# Edits to a nanobody against Na(+)-translocating NADH-quinone reductase subunit C

The nanobody covered a largely helical patch, along with a short adjoining loop, on subunit C of the Pseudomonas Na(+)-translocating NADH-quinone reductase. All structures and binding effects described here were computed, and none was measured.

Target sequence: MTDVHGLVAGSVPAEQFDLLLEGTDIRGVKVSAALKLHLVNGLTPKEACEQTGADRSQFSLRLKSIRIVNDRVARLVKFYAIA

Starting nanobody: QVQLVESGGGLVQAGGSLRLSCAVSGRIPSTDDFGWFRQAPGKEREFVATILTKVGYTLYADSVKGRFTISRDTAKNMVFLQMNSLKIEDTALYYCAVLEYINDDSPVSPEDVAYWGQGTQVTVSS

Backbone model:
């Protein structure tokens, strides 16, 4: 899946991450913390999972979920342009 | 082994604020993860907030997001819950908790708790 607006690790504002997470069915607190460490704070997937105790395979799966939500939001932006 | 003692509850008018404190003593689990839960009369105990201290991650129930803030003071061995913009529906017995058994396949729930405090009553009046 091509990420039109890219979620570059460490460059995602915390508020954007929180909104994207709300758009997923992710409910685990450890995997959510790991995703935030990766996307907002720039830790590698390995570092983020080690620090939180999150499972690496679940992290990878849930990261894809966040990227899917981000792509959908990016495609919707043109409908919310202010007149 | 771990003892949790809540304080700071009381009667407050809607729109007001309260700060709950939780003194932690005894052998602290290595996870250093804490939470607040609450139980209104006739209802089940529900999740309010958690802090994963080592990574600085906080999570809130939707009903309190933006109004409540959990924090941890490791030097004083305290956990806090700052409650702002209180509503009548926030009336409950509030429990401090140690989270040792987090099941990451589901939302934070009472089953994740290893140790409970005795609770402090918060009553919000109109």
């Amino acid at each position: 899946m091509t990420d039109v607006h890219g979620l570059v690790a460490g460059s995602v504002p915390a508020e954007q991450f929180d909104l994207l997470l709300e758009g997923t069915d992710i409910r685990g607190v450890k995997v959510s913390a790991a995703l935030k460490l990766h996307l907002v704070n720039g830790l590698t997937p390995k570092e983020a999972c080690e620090q939180t105790g999150a499972d690496r395979s679940q992290f990878s799966l849930r990261l894809k979920s966040i990227r899917i939500v981000n792509d959908r939001v990016a495609r919707l932006v043109k409908f919310y342009a202010i007149a | 082994q771990v003892q949790l003692v809540e304080s700071g509850g009381g009667l407050v008018q809607a729109g007001g604020s309260l700060r709950l404190s939780c003194a932690v003593s005894g052998r602290i689990p290595s996870t250093d993860d804490f939470g607040w839960f609450r139980q209104a009369p006739g209802k089940e105990r529900e999740f309010v907030a958690t802090i994963l201290t080592k990574v600085g991650y906080t999570l809130y129930a939707d009903s309190v997001k933006g109004r409540f803030t959990i924090s941890r003071d490791t030097a004083k061995n305290m956990v806090f819950l700052q409650m702002n913009s209180l509503k009548i529906e926030d009336t409950a017995l509030y429990y401090c908790a140690v989270l040792e058994y987090i099941n990451d396949d589901s939302p934070v729930s009472p089953e994740d708790v290893a140790y409970w405090g005795q609770g402090t009553q918060v009553t919000v009046s109109s």

Residues are numbered sequentially along each chain, not by an antibody scheme. At the start, the binder's CDR2 lay against target Val29, Ser32, Ala33, Lys36, Leu37, Gln51 and Thr52. CDR3 covered target Arg27 through Val31, where the loop enters a helix. Edits always refer to the binder. Each variant was built from and compared with the reference, the best design up to that point.

## Leu52Tyr and Tyr57Phe

In CDR2, Leu52 touched target Val29, while Tyr57 lay across Val29, Ser32, Ala33 and Lys36. With these edits, predicted binding weakened sharply. The variant could not be placed reliably on the target. Either crowding by the larger ring at 52 or loss of the hydroxyl at 57 could have contributed.

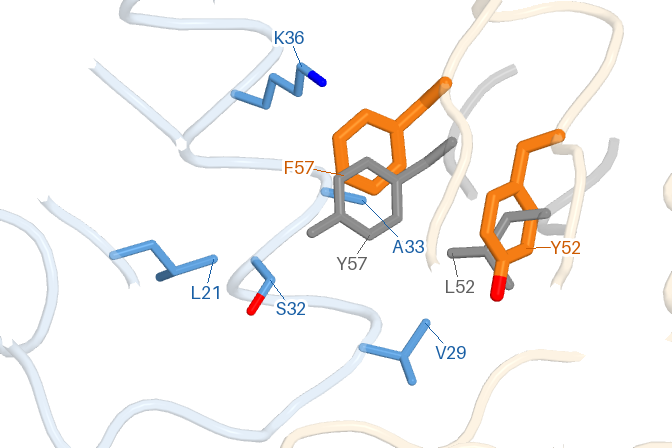
Leu52Tyr and Tyr57Phe near target Val29, Ser32, Ala33 and Lys36, with old side chains gray, new ones orange and target residues blue. Each close-up shows one of several predicted models, with close polar atoms joined by dashes; some don't hold up in repeat predictions, and the text doesn't count them.

## Asp104Ile and Pro107Ala

In CDR3, Asp104 contacted target Gly28, Lys30 and Val31 and hydrogen-bonded to the backbone of Val29, Lys30 and Val31. Pro107 rested on target Arg27. In predicted binding, this variant was severely impaired, and no dependable complex emerged. Aspartate can cap the exposed backbone NH groups at the start of a helix, which isoleucine cannot, and alanine may also have loosened the loop.

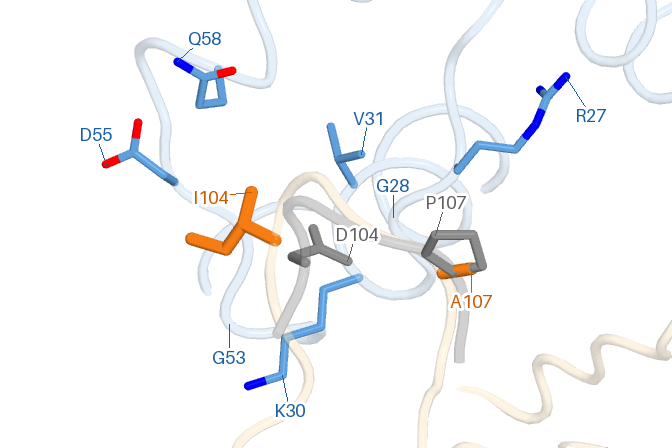
Asp104Ile and Pro107Ala near target Arg27, Gly28, Lys30 and Val31.

## Tyr57Leu and Pro107Leu

Tyr57 covered the target helix from Val29 to Lys36, and Pro107 met target Arg27. The two leucines greatly weakened modelled binding, leaving the variant's position uncertain. Leucine is hydrophobic, but may have been a poor substitute for the broad, flat ring at 57 or the rigid proline at 107.

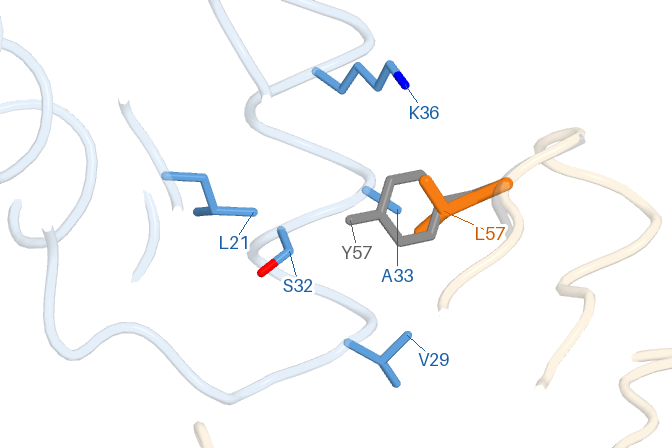
Tyr57Leu, overlaid on the reference pose, near target Val29, Ser32, Ala33 and Lys36.

## Tyr57Met and Asp104Ile

These edits replaced the ring on the target helix and the carboxylate bonded to its backbone. The variant was expected to bind far more weakly than the reference. No reliable arrangement was found, and either loss could have been responsible.

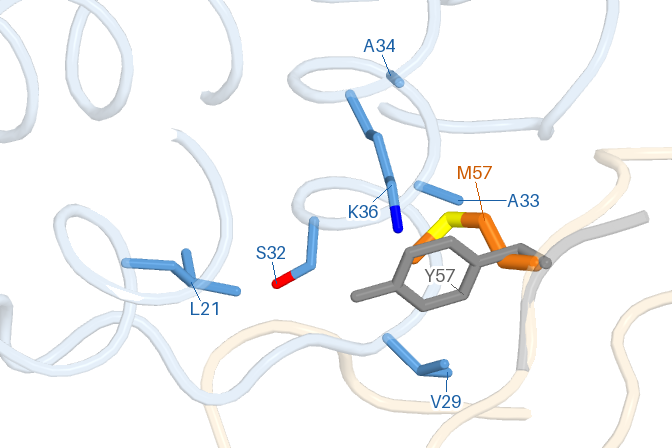
Tyr57Met, overlaid on the reference pose, near target Val29, Ser32, Ala33 and Lys36.

## Leu59Met and Asp105Glu

Leu59 in CDR2 touched target Val29, whereas Asp105 in CDR3 had no persistent partner. The pair was predicted to be beneficial for binding, and both edits were carried forward. Met59 still met Val29, and Glu105 remained without steady contact. Flexible methionine may have fitted the valine better, but the contacts did not explain the gain.

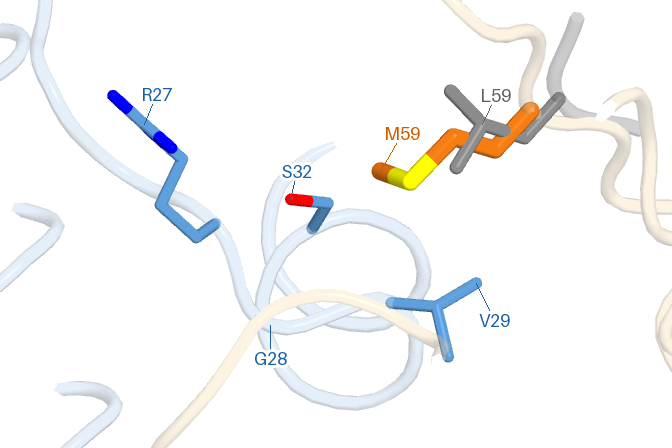
Leu59Met near target Arg27, Gly28, Val29 and Ser32.

## Tyr57Phe and Ile102Glu

Tyr57 lay along the target helix, and Ile102 in CDR3 contacted target Val29 and Lys30. With these edits, predicted binding held about steady, and the reference was retained.

Phe57 kept all of the tyrosine's partners, while Glu102 made no lasting contact. Binder Thr50 and Tyr101 now met target Val29, and Tyr101 formed a backbone hydrogen bond with target Lys30. Binder Asp104 lost its packing against Val31, and Val108 its contact with Val29. Gains and losses may have balanced. The hydroxyl at 57 appeared dispensable, which cast suspicion on Leu52Tyr in the first variant.

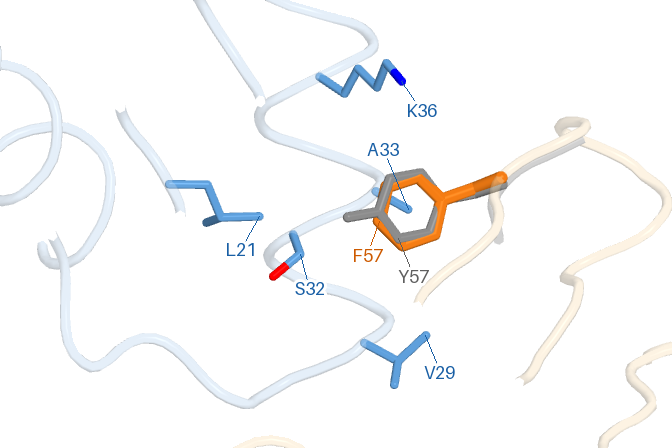
Tyr57Phe near target Val29, Ser32, Ala33 and Lys36.

## Ile102Leu and Asp104Ile

Ile102 contacted target Val29 and Lys30, beside the backbone held by Asp104. Computed binding was heavily impaired, with no trustworthy placement. Since leucine is a mild change and position 102 had tolerated glutamate, losing the aspartate was the likelier cause.

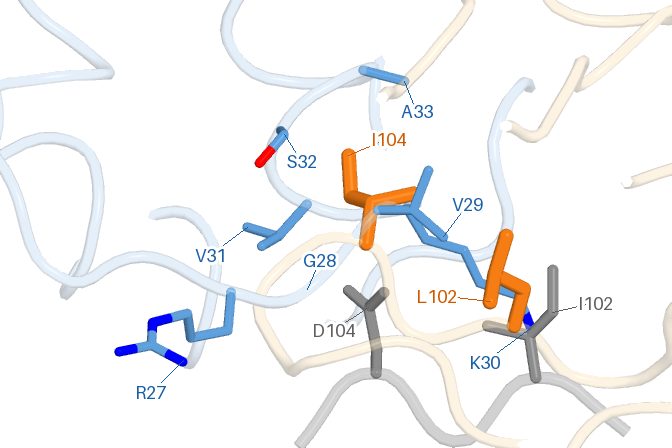
Ile102Leu and Asp104Ile, overlaid on the reference pose, near target Gly28 through Val31.

## Tyr57Glu and Asp104Ser

Tyr57 reached target Ala33 and Lys36, while Asp104 bonded to the start of the same helix. These polar replacements markedly weakened predicted binding, and the complex was poorly defined. Glutamate probably suited the nonpolar surface badly despite the nearby lysine, and serine lacks aspartate's reach and charge.

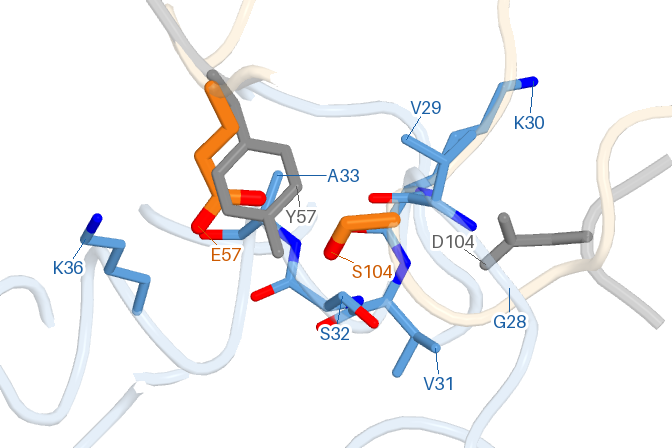
Tyr57Glu and Asp104Ser, overlaid on the reference pose, near target Val29, Lys30, Val31 and Lys36.

## Asp104Phe and Ser106Lys

Asp104 held the target backbone, and Ser106 in CDR3 only brushed target Arg27 and Gly28. Much weaker binding was predicted than for the reference, without a credible pose. Phenylalanine could not replace the hydrogen bonds, and lysine may have been repelled by Arg27.

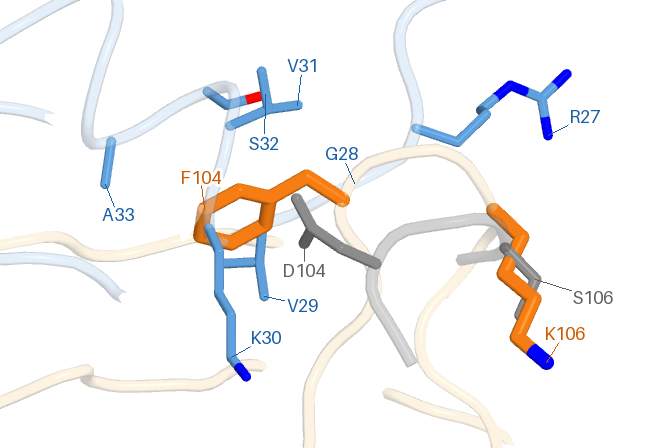
Asp104Phe and Ser106Lys, overlaid on the reference pose, near target Arg27 through Val31.

## Tyr57Met and Ile102Arg

Both Tyr57 and Ile102 touched target Val29, and Ile102 also met Lys30. The pair was computed to be highly detrimental to binding, and the variant's placement was unreliable. Losing the ring, bringing a positive charge near Lys30, or both could have accounted for this.

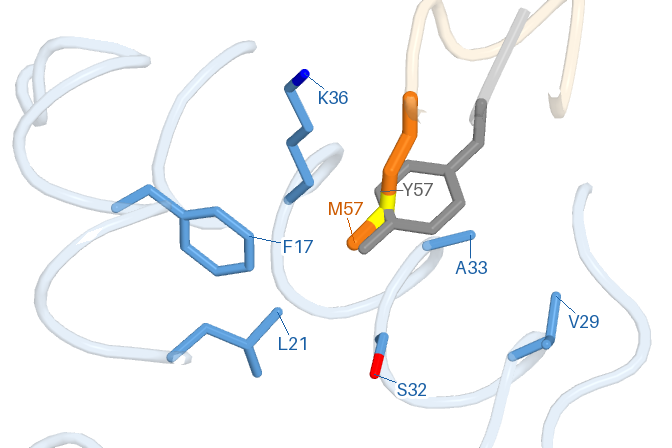
Tyr57Met near target Val29, Ser32, Ala33 and Lys36.

## Tyr101Leu and Pro107Trp

In the reference CDR3, Tyr101 had no stable target contact, and Pro107 rested on target Arg27. With these edits, predicted binding improved, and both entered the reference.

Leu101 contacted target Val29 and Lys30 and formed a backbone hydrogen bond with Lys30. Binder Ile102 let go of both residues, and Asp104 stopped packing against Val31 while keeping its hydrogen bonds. Trp107 lay against Arg27, where an indole could offer a broad face for a cation–π interaction. Neither edit could be credited alone.

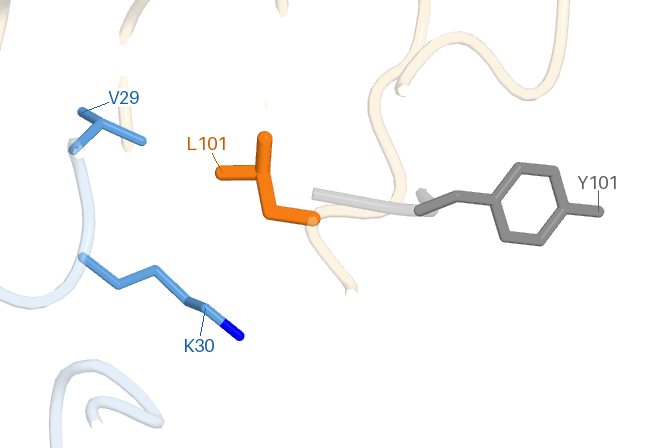
Tyr101Leu near target Val29 and Lys30.

## Asp104Tyr and Trp107Gln

Asp104 bonded to the target backbone at Val29 through Val31, and Trp107 covered target Arg27. Modelled binding was badly impaired.

Tyr104 touched target Lys30 and Asp55 without the backbone bonds, and Gln107 only grazed Arg27. Binder Met59 now met Arg27, binder Asp62 formed a salt bridge with it, and Glu105 made a backbone-to-backbone hydrogen bond with target Gly28. These additions apparently did not make up for the losses.

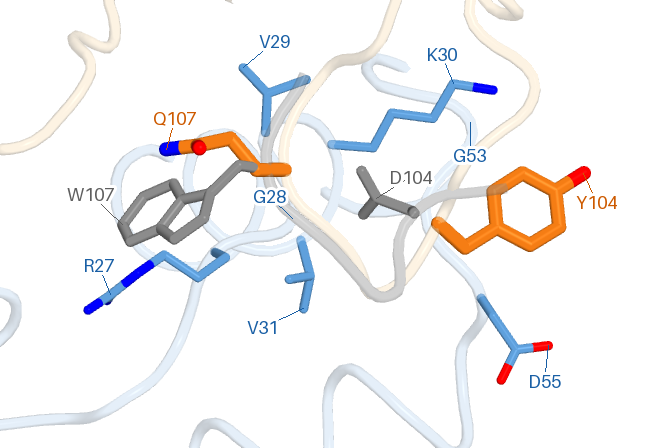
Asp104Tyr and Trp107Gln near target Arg27, Gly28, Lys30 and Asp55.

## Leu52Pro and Leu101Tyr

Both leucines touched target Val29, and Leu101 also engaged Lys30. The edits greatly weakened predicted binding, and no convincing complex formed. Earlier references had accommodated Tyr101, so proline was the stronger suspect, perhaps because it distorted the CDR2 backbone.

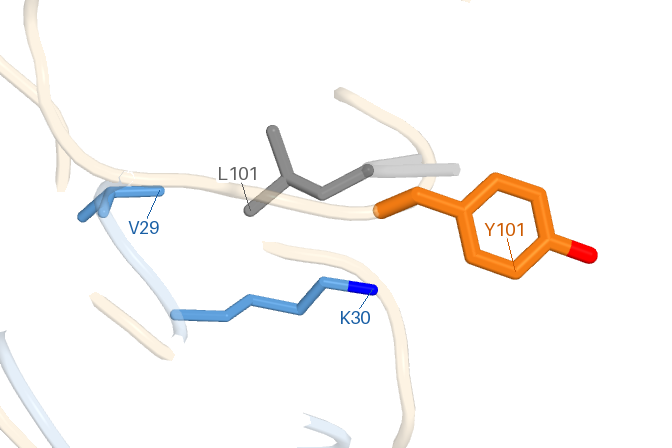
Leu101Tyr, overlaid on the reference pose, near target Val29 and Lys30.

## Asp104Arg and Ser106Phe

Asp104 sat against target Gly28 and Lys30, while Ser106 skimmed Arg27 and Gly28. The variant was expected to bind much more weakly than the reference, and its pose was uncertain. Arginine put a positive hydrogen-bond donor where the backbone probably needed an acceptor, and phenylalanine may have crowded the loop.

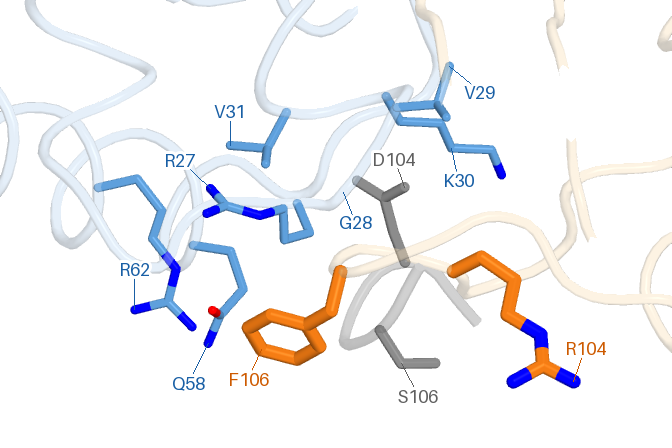
Asp104Arg and Ser106Phe near target Arg27 through Val31.

## Thr50Arg and Ser106Thr

Thr50 in CDR2 made only marginal contact with target Val29, as did Ser106 with Arg27 and Gly28. The pair was predicted to be strongly detrimental to binding, and gave no dependable placement. Threonine was the milder change, so a long, charged arginine intruding beside Val29 was the more plausible cause.

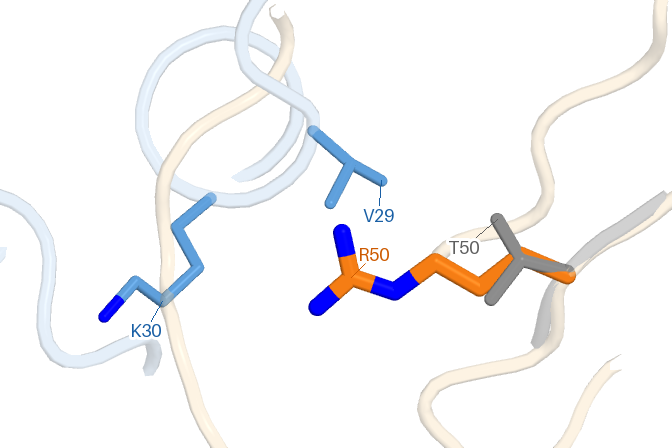
Thr50Arg, overlaid on the reference pose, near target Val29 and Lys30.

## Tyr57Val and Asp104Tyr

Tyr57 spanned target Val29 to Lys36, and Asp104 bonded to the backbone at that helix's start. With these edits, computed binding fell steeply, and the binder's position was unresolved. Valine was probably too short to cover the helix, and tyrosine had already failed to reproduce the aspartate's bonds.

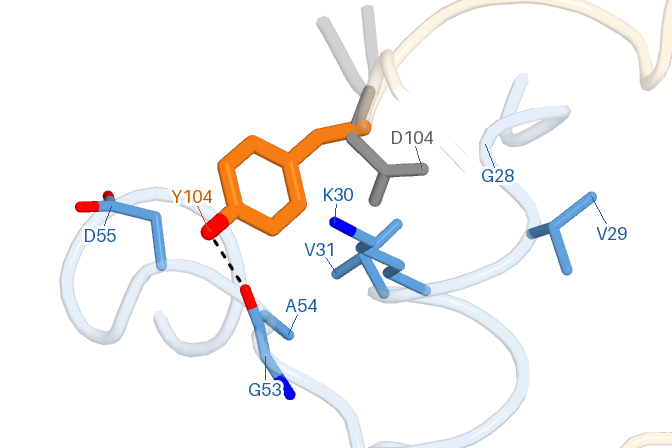
Asp104Tyr near target Gly28, Val29, Lys30, Val31 and Asp55.

## Trp107Asp and Val108Phe

Trp107 covered target Arg27, and neighboring Val108 touched target Val29. Predicted binding was severely impaired, with no reliable complex. Aspartate complemented the arginine's charge but gave up the broad ring, while phenylalanine may have been too bulky beside Val29.

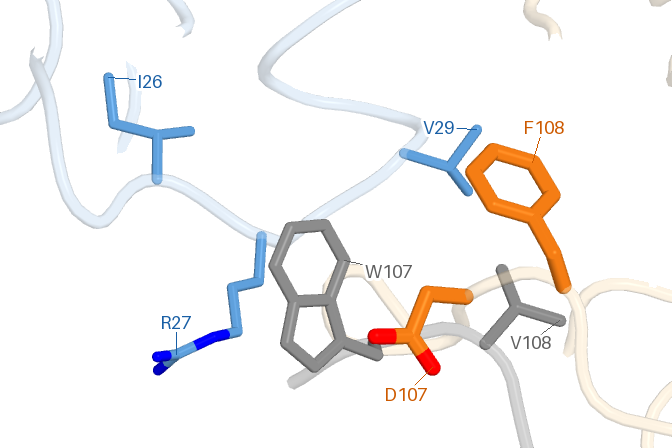
Trp107Asp and Val108Phe near target Ile26, Arg27 and Val29.

## Leu52Val and Asp104Arg

Leu52 rested on target Val29, and Asp104 bonded to the backbone there. The edits substantially weakened modelled binding.

Val52 scarcely reached Val29, and Arg104 only brushed target Gly28, without the backbone bonds. Binder Lys54 replaced Val55 against target Gln51, while binder Asn103 touched target Ala54 and hydrogen-bonded to the backbone of Gly53. These peripheral contacts seemed a poor exchange for the central ones.

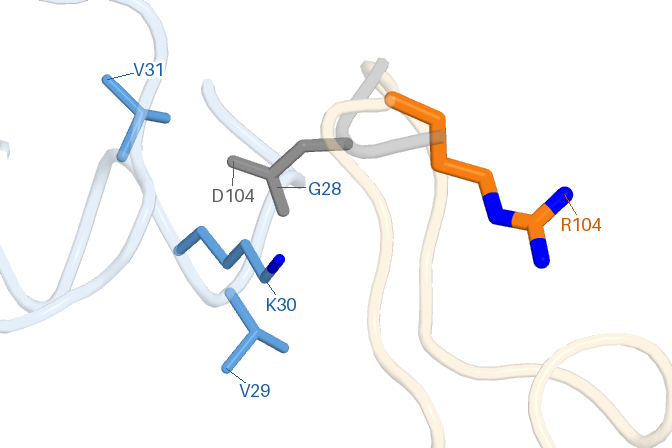
Asp104Arg near target Gly28 through Val31.

## Thr53Ser and Ser106Glu

Thr53 in CDR2 had no steady target contact, and Ser106 lightly touched target Arg27 and Gly28. The variant was predicted to bind more strongly than the reference, and both edits were kept.

Glu106 formed a salt bridge with Arg27, while Ser53 still had no lasting partner. Binder Ile102 regained target Val29 and Lys30 as Leu101 lost those contacts and its hydrogen bond. The salt bridge was the most plausible source of the gain, although it was not tested alone.

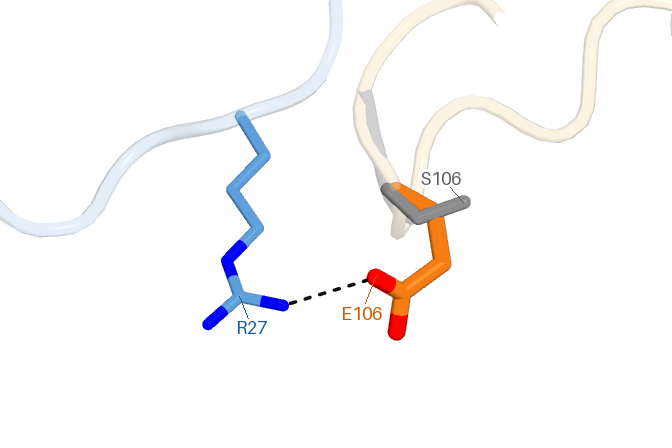
Ser106Glu near target Arg27.

## The final design

That last variant was the best overall, with a confidently modelled interface and far better predicted binding than the start. It carried Thr53Ser, Leu59Met, Tyr101Leu, Asp105Glu, Ser106Glu and Pro107Trp.

Final nanobody: QVQLVESGGGLVQAGGSLRLSCAVSGRIPSTDDFGWFRQAPGKEREFVATILSKVGYTMYADSVKGRFTISRDTAKNMVFLQMNSLKIEDTALYYCAVLELINDEEWVSPEDVAYWGQGTQVTVSS

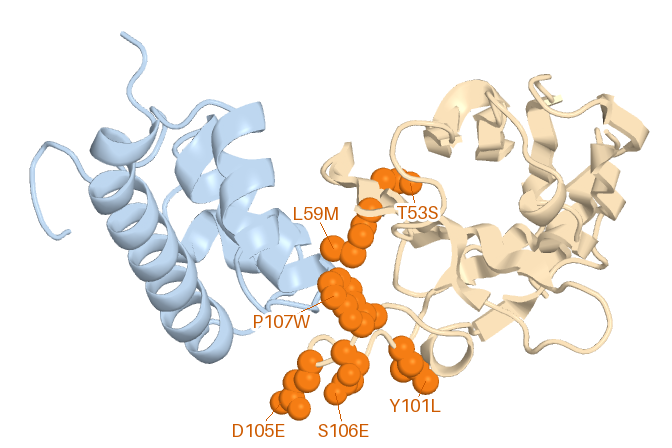
The final complex, with the target pale blue, the binder pale orange and side chains that differ from the start as orange spheres.

## What the predictions favored

Because edits came in pairs, preferences at single positions remained inferences. The clearest was for aspartate at binder position 104, accepting hydrogen bonds from the target backbone at Val29 through Val31. Every variant replacing it was predicted to bind far worse. Position 57 favored an aromatic ring across the target helix, either tyrosine or phenylalanine.

Target Val29 was best surrounded by moderately sized hydrophobic side chains: binder Leu52, Met59, Val108 and either Leu101 or Ile102. Binder Val55, never edited, covered target Leu37, Gln51 and Thr52. At target Arg27, the predictions favored glutamate at 106 beside tryptophan at 107.

The changes to avoid were removing the carboxylate at 104 or the ring at 57, reshaping Leu52, adding bulk at 50 or 108, and placing positive charge near target Arg27 and Lys30.